Substitutions in a minibinder against adenylyl-sulfate kinase

The binder covers a patch of loops and adjoining helices on adenylyl-sulfate kinase from Klebsiella pneumoniae subsp. pneumoniae. This surface mixes phenylalanines and leucines with positively charged lysines and arginines, and the 86-residue minibinder meets it mainly through its third, fourth and fifth helices. All structures and effects on binding described here are computed, not measured.

Target sequence: MAQHDENVVWHAHPVTQQQREQHHGHRGVVLWFTGLSGSGKSTVAGALEEALHERGVSTYLLDGDNVRHGLCSDLGFSDEDRKENIRRVGEVARLMVDAGLVVLTAFISPHRAERQMVRERLGEGRFIEVFVDTPLAICEARDPKGLYKKARAGELRNFTGIDSVYEAPEKAEIHLDGEQLVTNLVHQLLDLLQQSDIIRS

Starting binder sequence: WEEFMADLTDSQQAAFRYLKQRIEDERILDYDELMALFANNKLSYQQITRFFQAVLEEAPNFSPKAREVLESQYEIYEDMWDNEYN

Computed backbone of the complex, before any changes:
């Protein structure tokens, strides 16, 4: 510690992020999936997490229900609380990244400003925006939860993609064609993560 | 019910009493009305969930139509979450 200059003493932390990453054998990052409801973002994120787990990667998928009923259970539907929800999710993701995990999130997160806020908190190289680009017409035809049908019938308001805006990323790190097969998309993601030295081959 | 209400502010109590009464009266609040009720009275996800749990315990005493309204209001609440985040 004071091997060169005996007058300067600072504490080495017991375990650094780099040491945790060395232990895991991969880097910690957040894969922030965004896209319309029905784009396939959650399906791709889940399939990717399974594939990463099979490769020995330490992952965590942030589940919206666990966020609502736990981390954010004191929040509600106000605009202020919606922003606070995303902020808290971003802070939890930041801590998990510091722990050396590959974190996956698959929220709509329709506003560029909110995704940018999280990006800035994570820092360079730690926030990987994954845009699942599926045309609205395809998302609506899939309608996996029946929400598009309800929105068209007037039973939902401010539905993203119909009467509320989705602000697509302009420069996402990864841009996926959401009409491709999930297995192809997972392969592309694994290849990109390997090329970036986040995970090993 | 009374245990659920004890932890709420007066405004929050009024909002949940109103919603319970609408359910018992077999009247649906639509998406916009329910959203305004939740957001304007600063009701949290935990409070809303506990409300539905408490009212569900009383549901055997409701008319069949009131039980349908209860299920509809719960479904709209779930749709709000999915619309905002999923």
């Amino acid at each position: 510690m004071a091997q060169h200059d005996e007058n300067v003493v600072w504490h080495a932390h017991p375990v650094t992020q780099q040491q945790r990453e060395q232990h895991h054998g991969h880097r910690g990052v957040v894969l922030w999936f965004t896209g319309l409801s029905g784009s396939g973002k959650s399906t791709v994120a889940g399939a990717l997490e399974e594939a990463l787990h099979e490769r020995g990667v330490s992952t965590y998928l942030l589940d919206g229900d666990n966020v609502r009923h736990g981390l954010c259970s004191d929040l509600g539907f106000s605009d202020e609380d919606r922003k606070e929800n995303i902020r808290r999710v971003g802070e939890v993701a930041r801590l998990m990244v510091d722990a050396g995990l590959v974190v996956l999130t698959a929220f709509i997160s329709p506003h560029r400003a909110e995704r940018q806020m999280v990006r800035e908190r994570l820092g360079e190289g730690r926030f990987i925006e994954v845009f699942v680009d599926t045309p609205l017409a395809i998302c609506e035809a899939r309608d996996p939860k029946g929400l598009y049908k309800k929105a068209r019938a007037g039973e939902l308001r401010n539905f993203t993609g119909i009467d509320s805006v989705y602000e697509a990323p302009e420069k996402a790190e990864i841009h996926l064609d959401g009409e491709q097969l999930v297995t192809n998309l997972v392969h592309q993601l694994l290849d990109l993560l390997q090329q970036s030295d986040i995970i090993r081959s | 019910w009374e245990e659920f209400m004890a932890d709420l502010t007066d405004s929050q109590q009024a909002a949940f009493r109103y919603l319970k009464q609408r359910i018992e009266d077999e009247r649906i609040l639509d998406y916009d009305e329910l959203m305004a009720l939740f957001a304007n009275n600063k009701l949290s996800y935990q409070q809303i969930t506990r409300f539905f749990q408490a009212v569900l315990e009383e549901a055997p005493n409701f008319s069949p139509k009131a039980r349908e309204v209860l299920e509809s209001q719960y479904e709209i609440y779930e749709d709000m979450w999915d619309n905002e985040y999923n």

Each variant is made from the parent sequence, meaning the best design so far, and is compared with it. Substitutions are always in the binder.

1. Asn83, in the binder's fifth helix, hydrogen-bonds to the backbone of target Arg157 and rests against target Phe159. Does glutamine in place of Asn83 leave affinity intact? Prediction: Yes, affinity is intact. The longer amide keeps both contacts and also reaches the backbone of target Asn158, an extra hydrogen bond that brings no evident benefit. The parent sequence stays.

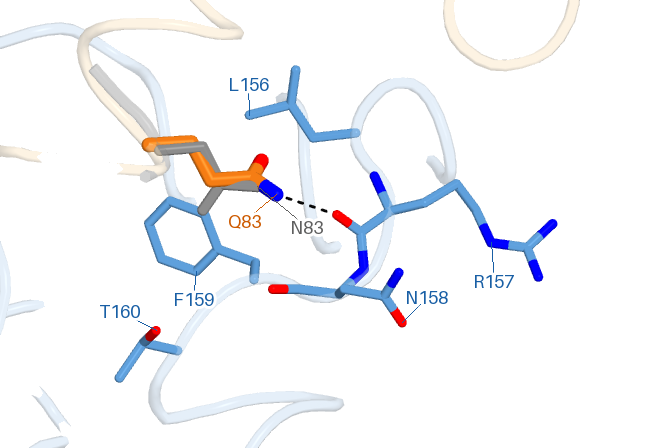
Glutamine (orange) in place of Asn83 (gray), with target residues including Arg157, Asn158 and Phe159 in blue. Each close-up shows one of several predicted models, with close polar atoms joined by dashes; only those that persist from model to model count as bonds in the text.

2. Gln46, in the binder's fourth helix, touches target Ser73 and shares a backbone hydrogen bond with it. Does arginine in place of Gln46, together with glutamine in place of Asn83, hurt binding? Prediction: No, binding is essentially unchanged. Arg46 adds a hydrogen bond to Ser73, while binder Tyr85 loses its contacts with target Asn85 and Ile108. Gain and loss may cancel, and the pair is not adopted.

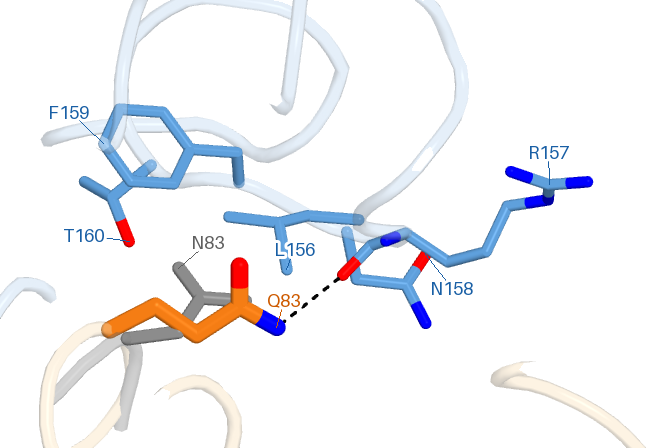
Glutamine in place of Asn83, beside target Arg157 and Phe159.

3. Binder Trp81 lies against target Gly64 and Arg68, while binder Tyr85 touches target Asn85 and bonds backbone to backbone with target Ile108. Is the variant with alanine in place of Trp81 and serine in place of Tyr85 a poorer binder than the parent sequence? Prediction: Yes, a poorer binder. Ala81 reaches only Arg68, and Ser85 only Gly64. Removing two large rings probably leaves space unfilled, though the cost cannot be assigned to either alone. Both rings stay.

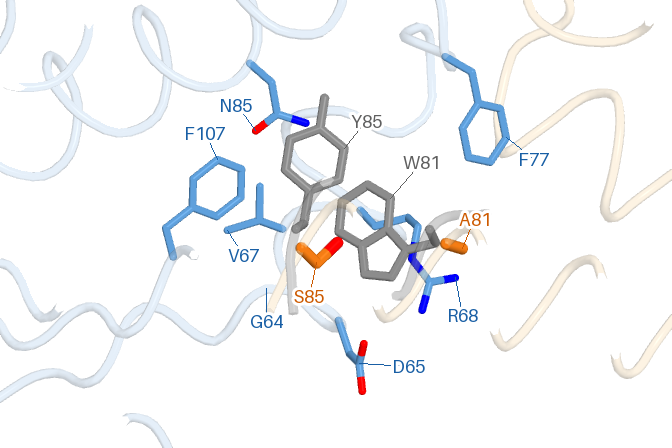
Alanine in place of Trp81 and serine in place of Tyr85, with target Gly64, Arg68 and Asn85.

4. Ser44, in a binder loop, touches target Asp74. True or false: asparagine in place of Ser44, with phenylalanine in place of Tyr85, would favor binding. Prediction: False; binding would be unaffected. Asn44 extends to target Leu75, and Phe85 keeps the tyrosine's contacts while adding target Val67 and Phe107. The tyrosine hydroxyl looks dispensable, but the parent sequence remains as it is.

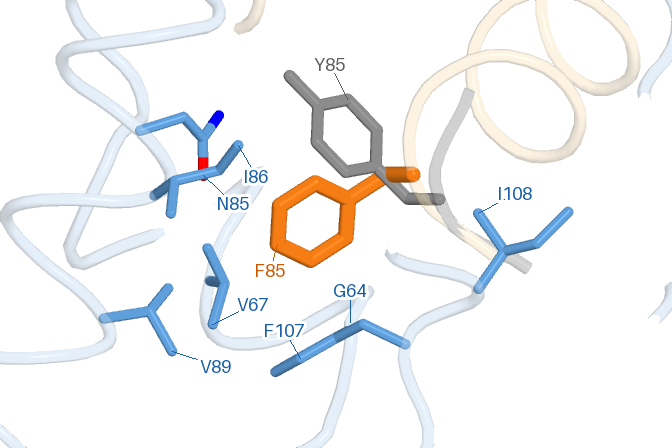
Phenylalanine in place of Tyr85, among target Val67, Asn85, Phe107 and Ile108.

5. Binder Asn83 still faces target Arg157 and Phe159, and binder Tyr85 faces target Asn85 and Ile108. Does glutamine in place of Asn83, with phenylalanine in place of Tyr85, make a better binder? Prediction: No, it is no different. Both conservative substitutions preserve the old contacts, which may explain the tie, and Gln83 adds a bond to the backbone of target Asn158. The variant is set aside.

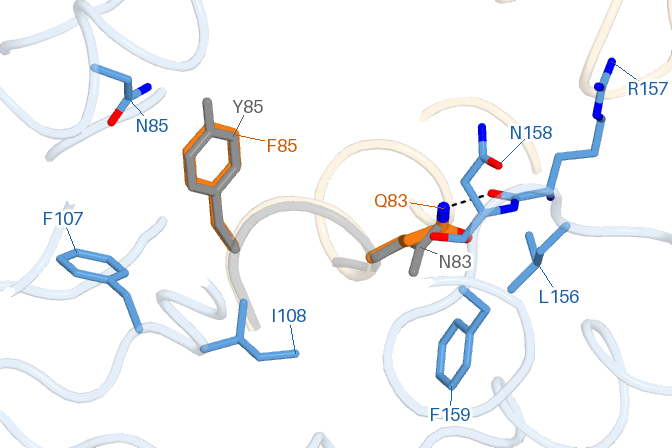
Glutamine in place of Asn83 and phenylalanine in place of Tyr85, with target Asn85, Ile108, Arg157 and Phe159.

6. Ala39, in the binder's third helix, only grazes target Phe77 and Ser78. Does valine in place of Ala39 leave affinity intact? Prediction: No, affinity actually increases. Valine settles against both residues, joining binder Met35, Phe38, Tyr45 and others around the target's Phe77 ring. Its two extra methyl groups probably fill a gap in this hydrophobic cluster. Val39 enters the parent sequence.

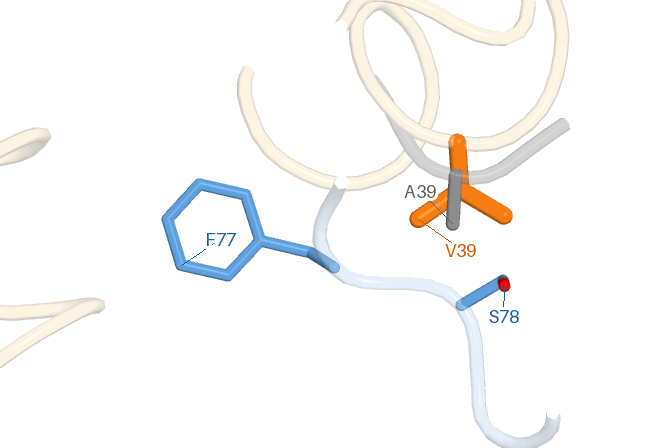
Valine in place of Ala39, beside target Phe77 and Ser78.

7. Binder Trp81 covers target Gly64 and Arg68, and its neighbor Asp82 forms a salt bridge with target Lys145. Does serine in place of Trp81, with glutamine in place of Asp82, hurt binding? Prediction: Yes, it hurts binding. Ser81 hydrogen-bonds to Arg68 but no longer meets Gly64, and neutral Gln82 hardly reaches Lys145. Binder Asn86 also loses its bond to target Lys41. The missing ring, the missing charge or both could be responsible, and neither substitution is kept.

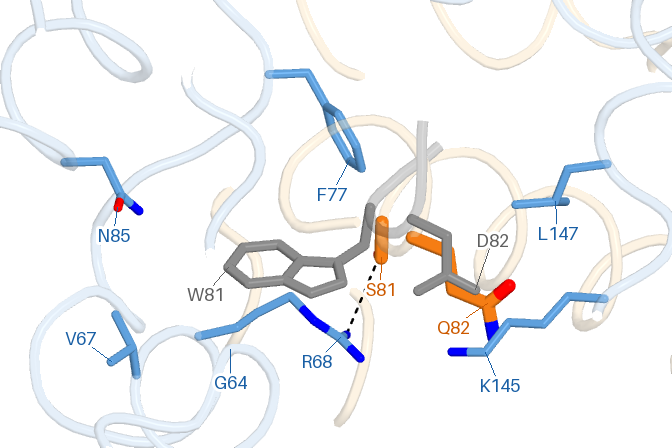
Serine in place of Trp81 and glutamine in place of Asp82, with target Gly64, Arg68 and Lys145.

8. With Val39 present, binder Gln46 still meets target Ser73, and binder Asn83 meets target Arg157 and Phe159. Is the variant with arginine in place of Gln46 and glutamine in place of Asn83 a poorer binder than this parent sequence? Prediction: No, it is a slightly better binder. Arg46 again adds a hydrogen bond to Ser73, and Gln83 retains the asparagine's contacts. The added bond may help, but the same pair is neutral in variant 2, so the benefit seems to depend on context. Both substitutions are carried forward.

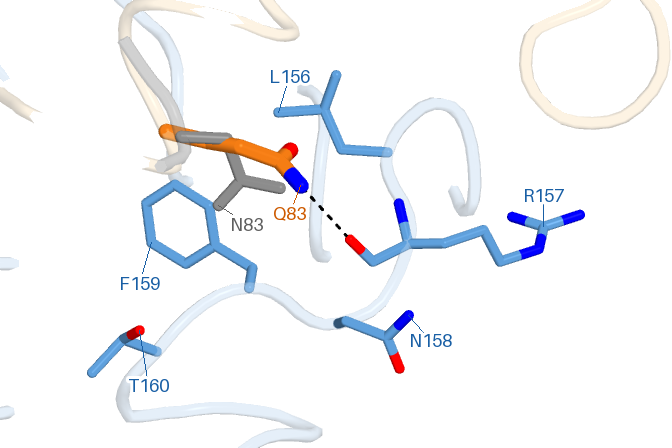
Glutamine in place of Asn83, along the target loop from Leu156 to Thr160.

9. Binder Ser44 touches target Asp74, and the backbone of the binder's terminal Asn86 hydrogen-bonds to target Lys41. True or false: histidine in place of Ser44, with aspartate in place of Asn86, would favor binding. Prediction: False; it would disfavor binding. Asp86 gains a salt bridge with Lys41 and bonds to target Ser37, while His44 bonds to the backbone of target Ser73. However, binder Tyr45 loses its packing against target Leu75 and its hydrogen bond to target Gly76. That disturbance may outweigh the gains, and the variant is dropped.

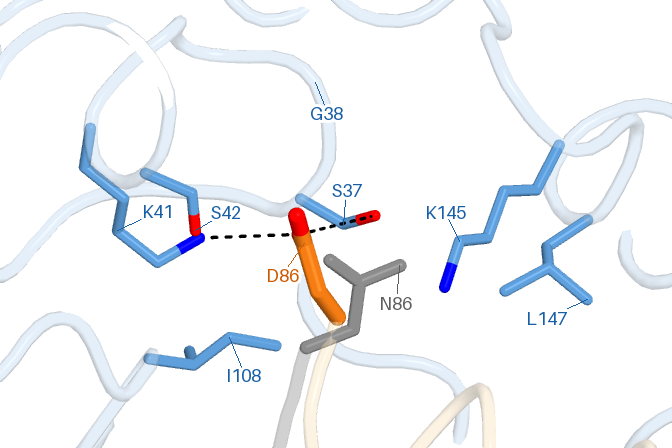
Aspartate in place of Asn86, near target Ser37 and Lys41.

10. Binder Ile76 has no lasting contact with the target, and binder Tyr85 now rests on target Asn85 and Phe107. Does leucine in place of Ile76, with phenylalanine in place of Tyr85, make a better binder? Prediction: Yes, slightly. Leu76 brushes target Glu155 and Leu156, while Phe85 lies against target Arg82 and Asn85 and restores the backbone bond to target Ile108. A better-seated ring is plausible, but phenylalanine brings no gain in variants 4 and 5, so leucine may contribute. Both join the parent sequence.

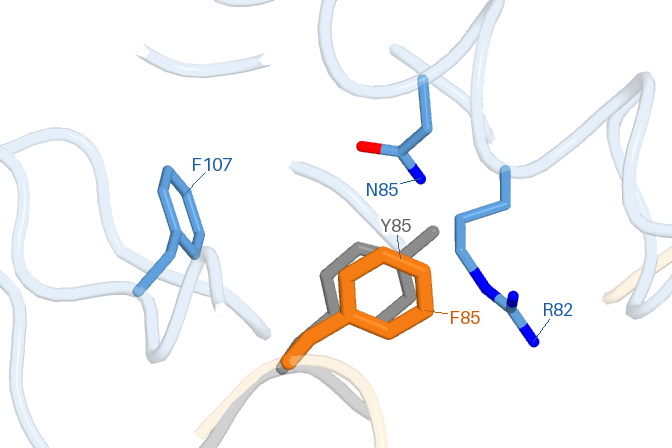
Phenylalanine in place of Tyr85, with target Arg82, Asn85 and Phe107.

11. Tyr31, in the binder's third helix, leans on target Leu156 and Arg157 and hydrogen-bonds to the latter's backbone. Does tryptophan in place of Tyr31 leave affinity intact? Prediction: Yes, affinity holds. Tryptophan keeps the packing without the hydrogen bond, suggesting that an aromatic surface is enough here. Tyr31 remains.

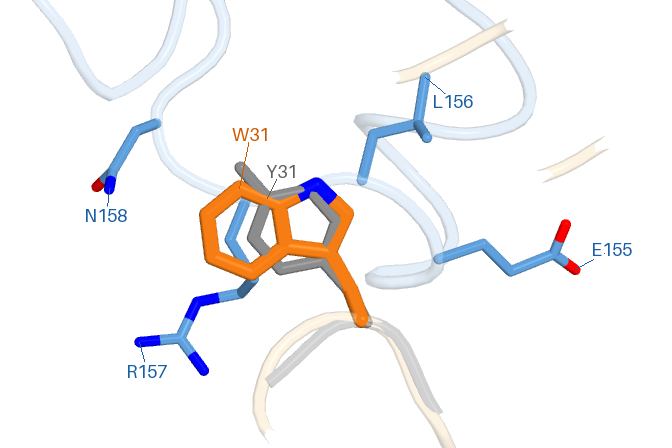
Tryptophan in place of Tyr31, beside target Leu156 and Arg157.

12. Binder Tyr77 touches target Phe77, and binder Gln83 contacts target Arg157 and Phe159. Does threonine in place of Tyr77, with asparagine in place of Gln83, hurt binding? Prediction: No, binding is essentially unchanged. Thr77 scarcely reaches the target ring, while Asn83 stays against Phe159 and bonds to the backbone of target Asn158 instead. Binder Trp81 now meets target Phe77, perhaps compensating for the tyrosine. The parent sequence stands.

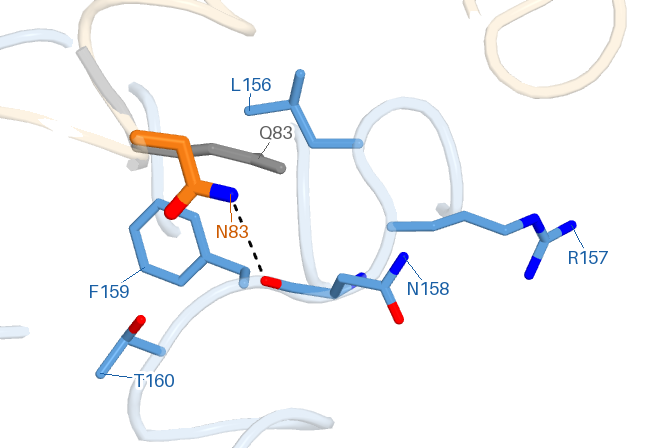
Asparagine in place of Gln83, with target Arg157, Asn158 and Phe159.

13. Binder Arg46 hydrogen-bonds to target Ser73, while binder Asp79 touches target Leu147 and Leu156 and forms a salt bridge with target Lys150. Is the variant with glutamine in place of Arg46 and tryptophan in place of Asp79 a poorer binder? Prediction: Yes, a poorer one. Trp79 touches the same residues but cannot pair with the lysine's charge, and binder Glu75 loses its bridge to Lys150 too. Leaving that lysine unpaired is a likely cost, although Gln46 also gives up a bond to Ser73. Neither substitution is retained.

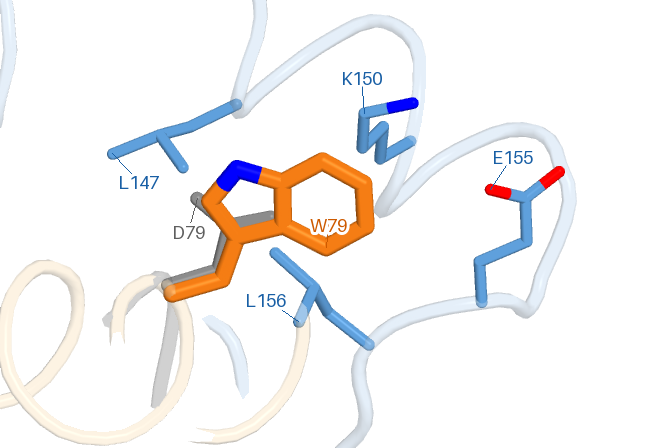
Tryptophan in place of Asp79, among target Leu147, Lys150 and Leu156.

14. Binder Phe38 belongs to the cluster around target Phe77. True or false: tyrosine in place of Phe38 would favor binding. Prediction: False; binding would be unaffected. The ring makes the same contact, and the added hydroxyl finds no partner on the target, so it probably neither helps nor interferes. Phe38 stays.

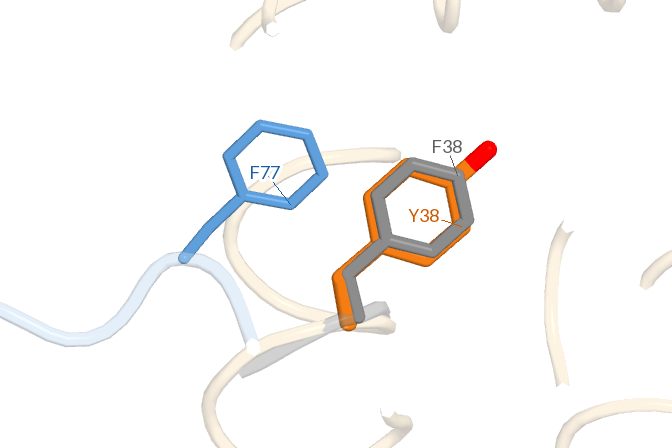
Tyrosine in place of Phe38, next to target Phe77.

15. Binder Phe85 sits against target Arg82 and Asn85, with its backbone bonded to target Ile108. Does leucine in place of Phe85 make a better binder? Prediction: No, a worse one. Leucine touches target Asn85 and Phe107 but loses Arg82 and the backbone bond. Variant 12 loses those same contacts without penalty, so the likelier explanation is that a flat aromatic ring fits better than a branched side chain. Phe85 is retained.

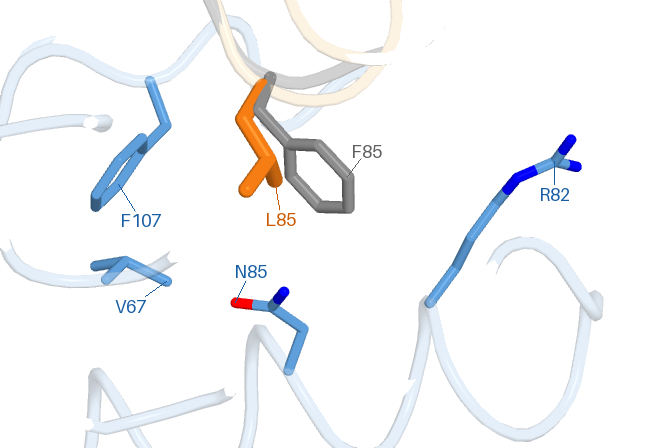
Leucine in place of Phe85, with target Val67, Arg82, Asn85 and Phe107.

16. Tyr77, in the binder's fifth helix, rests on target Phe77. Does glutamate in place of Tyr77 leave affinity intact? Prediction: Yes, affinity is intact. Glu77 forms a salt bridge with target Arg68 as binder Glu78 loses its own, and binder Trp81 picks up contact with target Phe77. The interactions seem simply to change hands, and the parent sequence is unchanged.

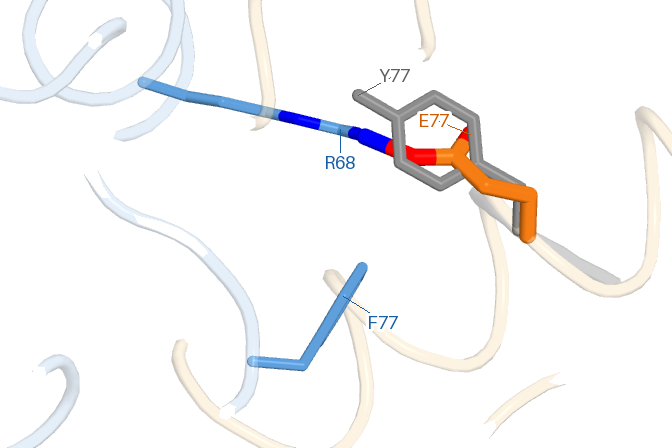
Glutamate in place of Tyr77, near target Arg68 and Phe77.

17. Binder Val39 fits against target Phe77 and Ser78. Does serine in place of Val39 hurt binding? Prediction: Yes, it does. Like alanine, the small serine makes only glancing contact with either residue. This supports the inference that the position needs enough nonpolar bulk to reach the target ring. Val39 stays.

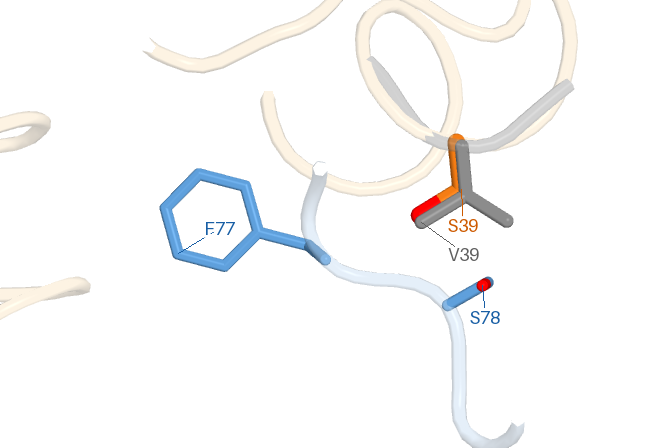
Serine in place of Val39, beside target Phe77 and Ser78.

18. Binder Ser44 contacts target Asp74, and binder Trp81 lies over target Gly64 and Arg68. Is the variant with glutamine in place of Ser44 and tyrosine in place of Trp81 a poorer binder? Prediction: No, an equivalent binder. Gln44 bonds to the backbone of Asp74. Tyr81 preserves the tryptophan's packing, bonds to the backbone of Gly64 and reaches target Phe77. Another large ring apparently serves here, but the variant is not adopted.

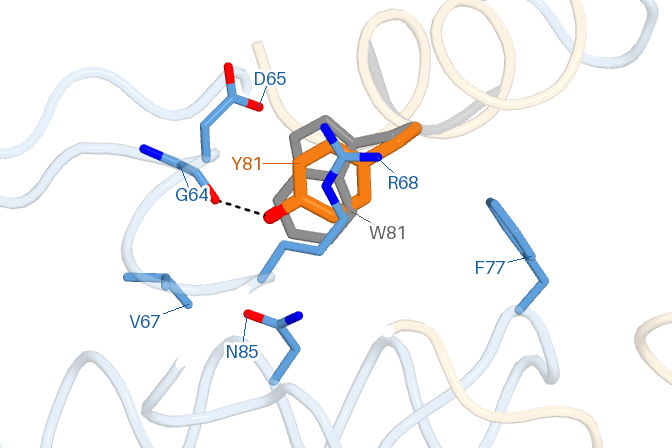
Tyrosine in place of Trp81, with target Gly64, Arg68 and Phe77.

19. Binder Glu75 forms a salt bridge with target Lys150. True or false: tryptophan in place of Glu75 would favor binding. Prediction: False; binding would be unaffected. The bridge disappears, and tryptophan finds no stable contact with the target. Binder Asp79 still pairs with Lys150, which may make a second acid unnecessary. Glu75 remains.

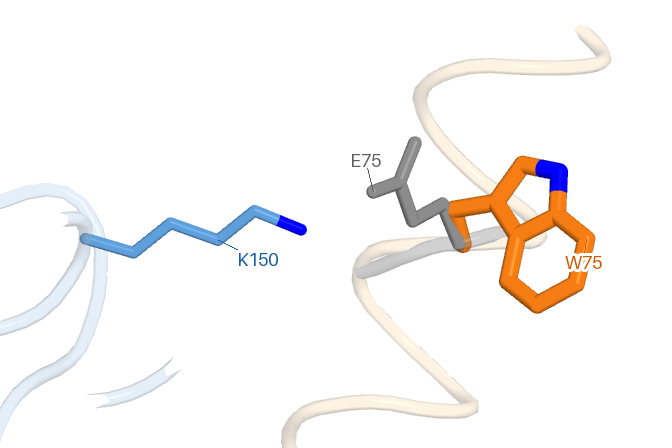
Tryptophan in place of Glu75, with target Lys150.

The best design overall is variant 10, which is predicted to bind far better than the starting sequence. It carries valine in place of Ala39, arginine in place of Gln46, leucine in place of Ile76, glutamine in place of Asn83 and phenylalanine in place of Tyr85.

Final binder sequence: WEEFMADLTDSQQAAFRYLKQRIEDERILDYDELMALFVNNKLSYRQITRFFQAVLEEAPNFSPKAREVLESQYELYEDMWDQEFN

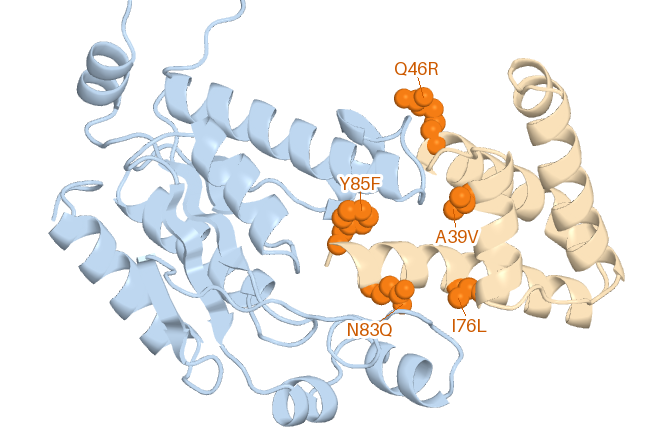
The final complex, with the target in pale blue, the binder in pale orange and the side chains that differ from the start as orange spheres.

What does this target want from a binder? The predictions favor a snug hydrophobic cluster around target Phe77, built from binder Met35, Phe38, Val39, Tyr45, Ile48 and Met80. Valine at position 39 is the one gain traced to a single substitution, outperforming both alanine and serine. Binder Tyr77 touches the same ring but appears replaceable. The predictions also favor aromatic side chains near the end of the fifth helix: tryptophan or tyrosine at binder position 81, and phenylalanine or tyrosine at 85. Position 31 accepts tyrosine or tryptophan.

Among polar contacts, the predictions favor keeping binder Asp79 and Asp82 opposite target Lys150 and Lys145, although the evidence for each comes from a double substitution. Either amide suits binder position 83, while Arg46 and Leu76 each belong to a pair with a slight modelled benefit. The changes to avoid are small residues at binder position 39, loss of the ring at 85 and probably at 81, and substitutions that may loosen binder Tyr45 from target Leu75 and Gly76. Extra hydrogen bonds or salt bridges alone do not reliably improve predicted binding.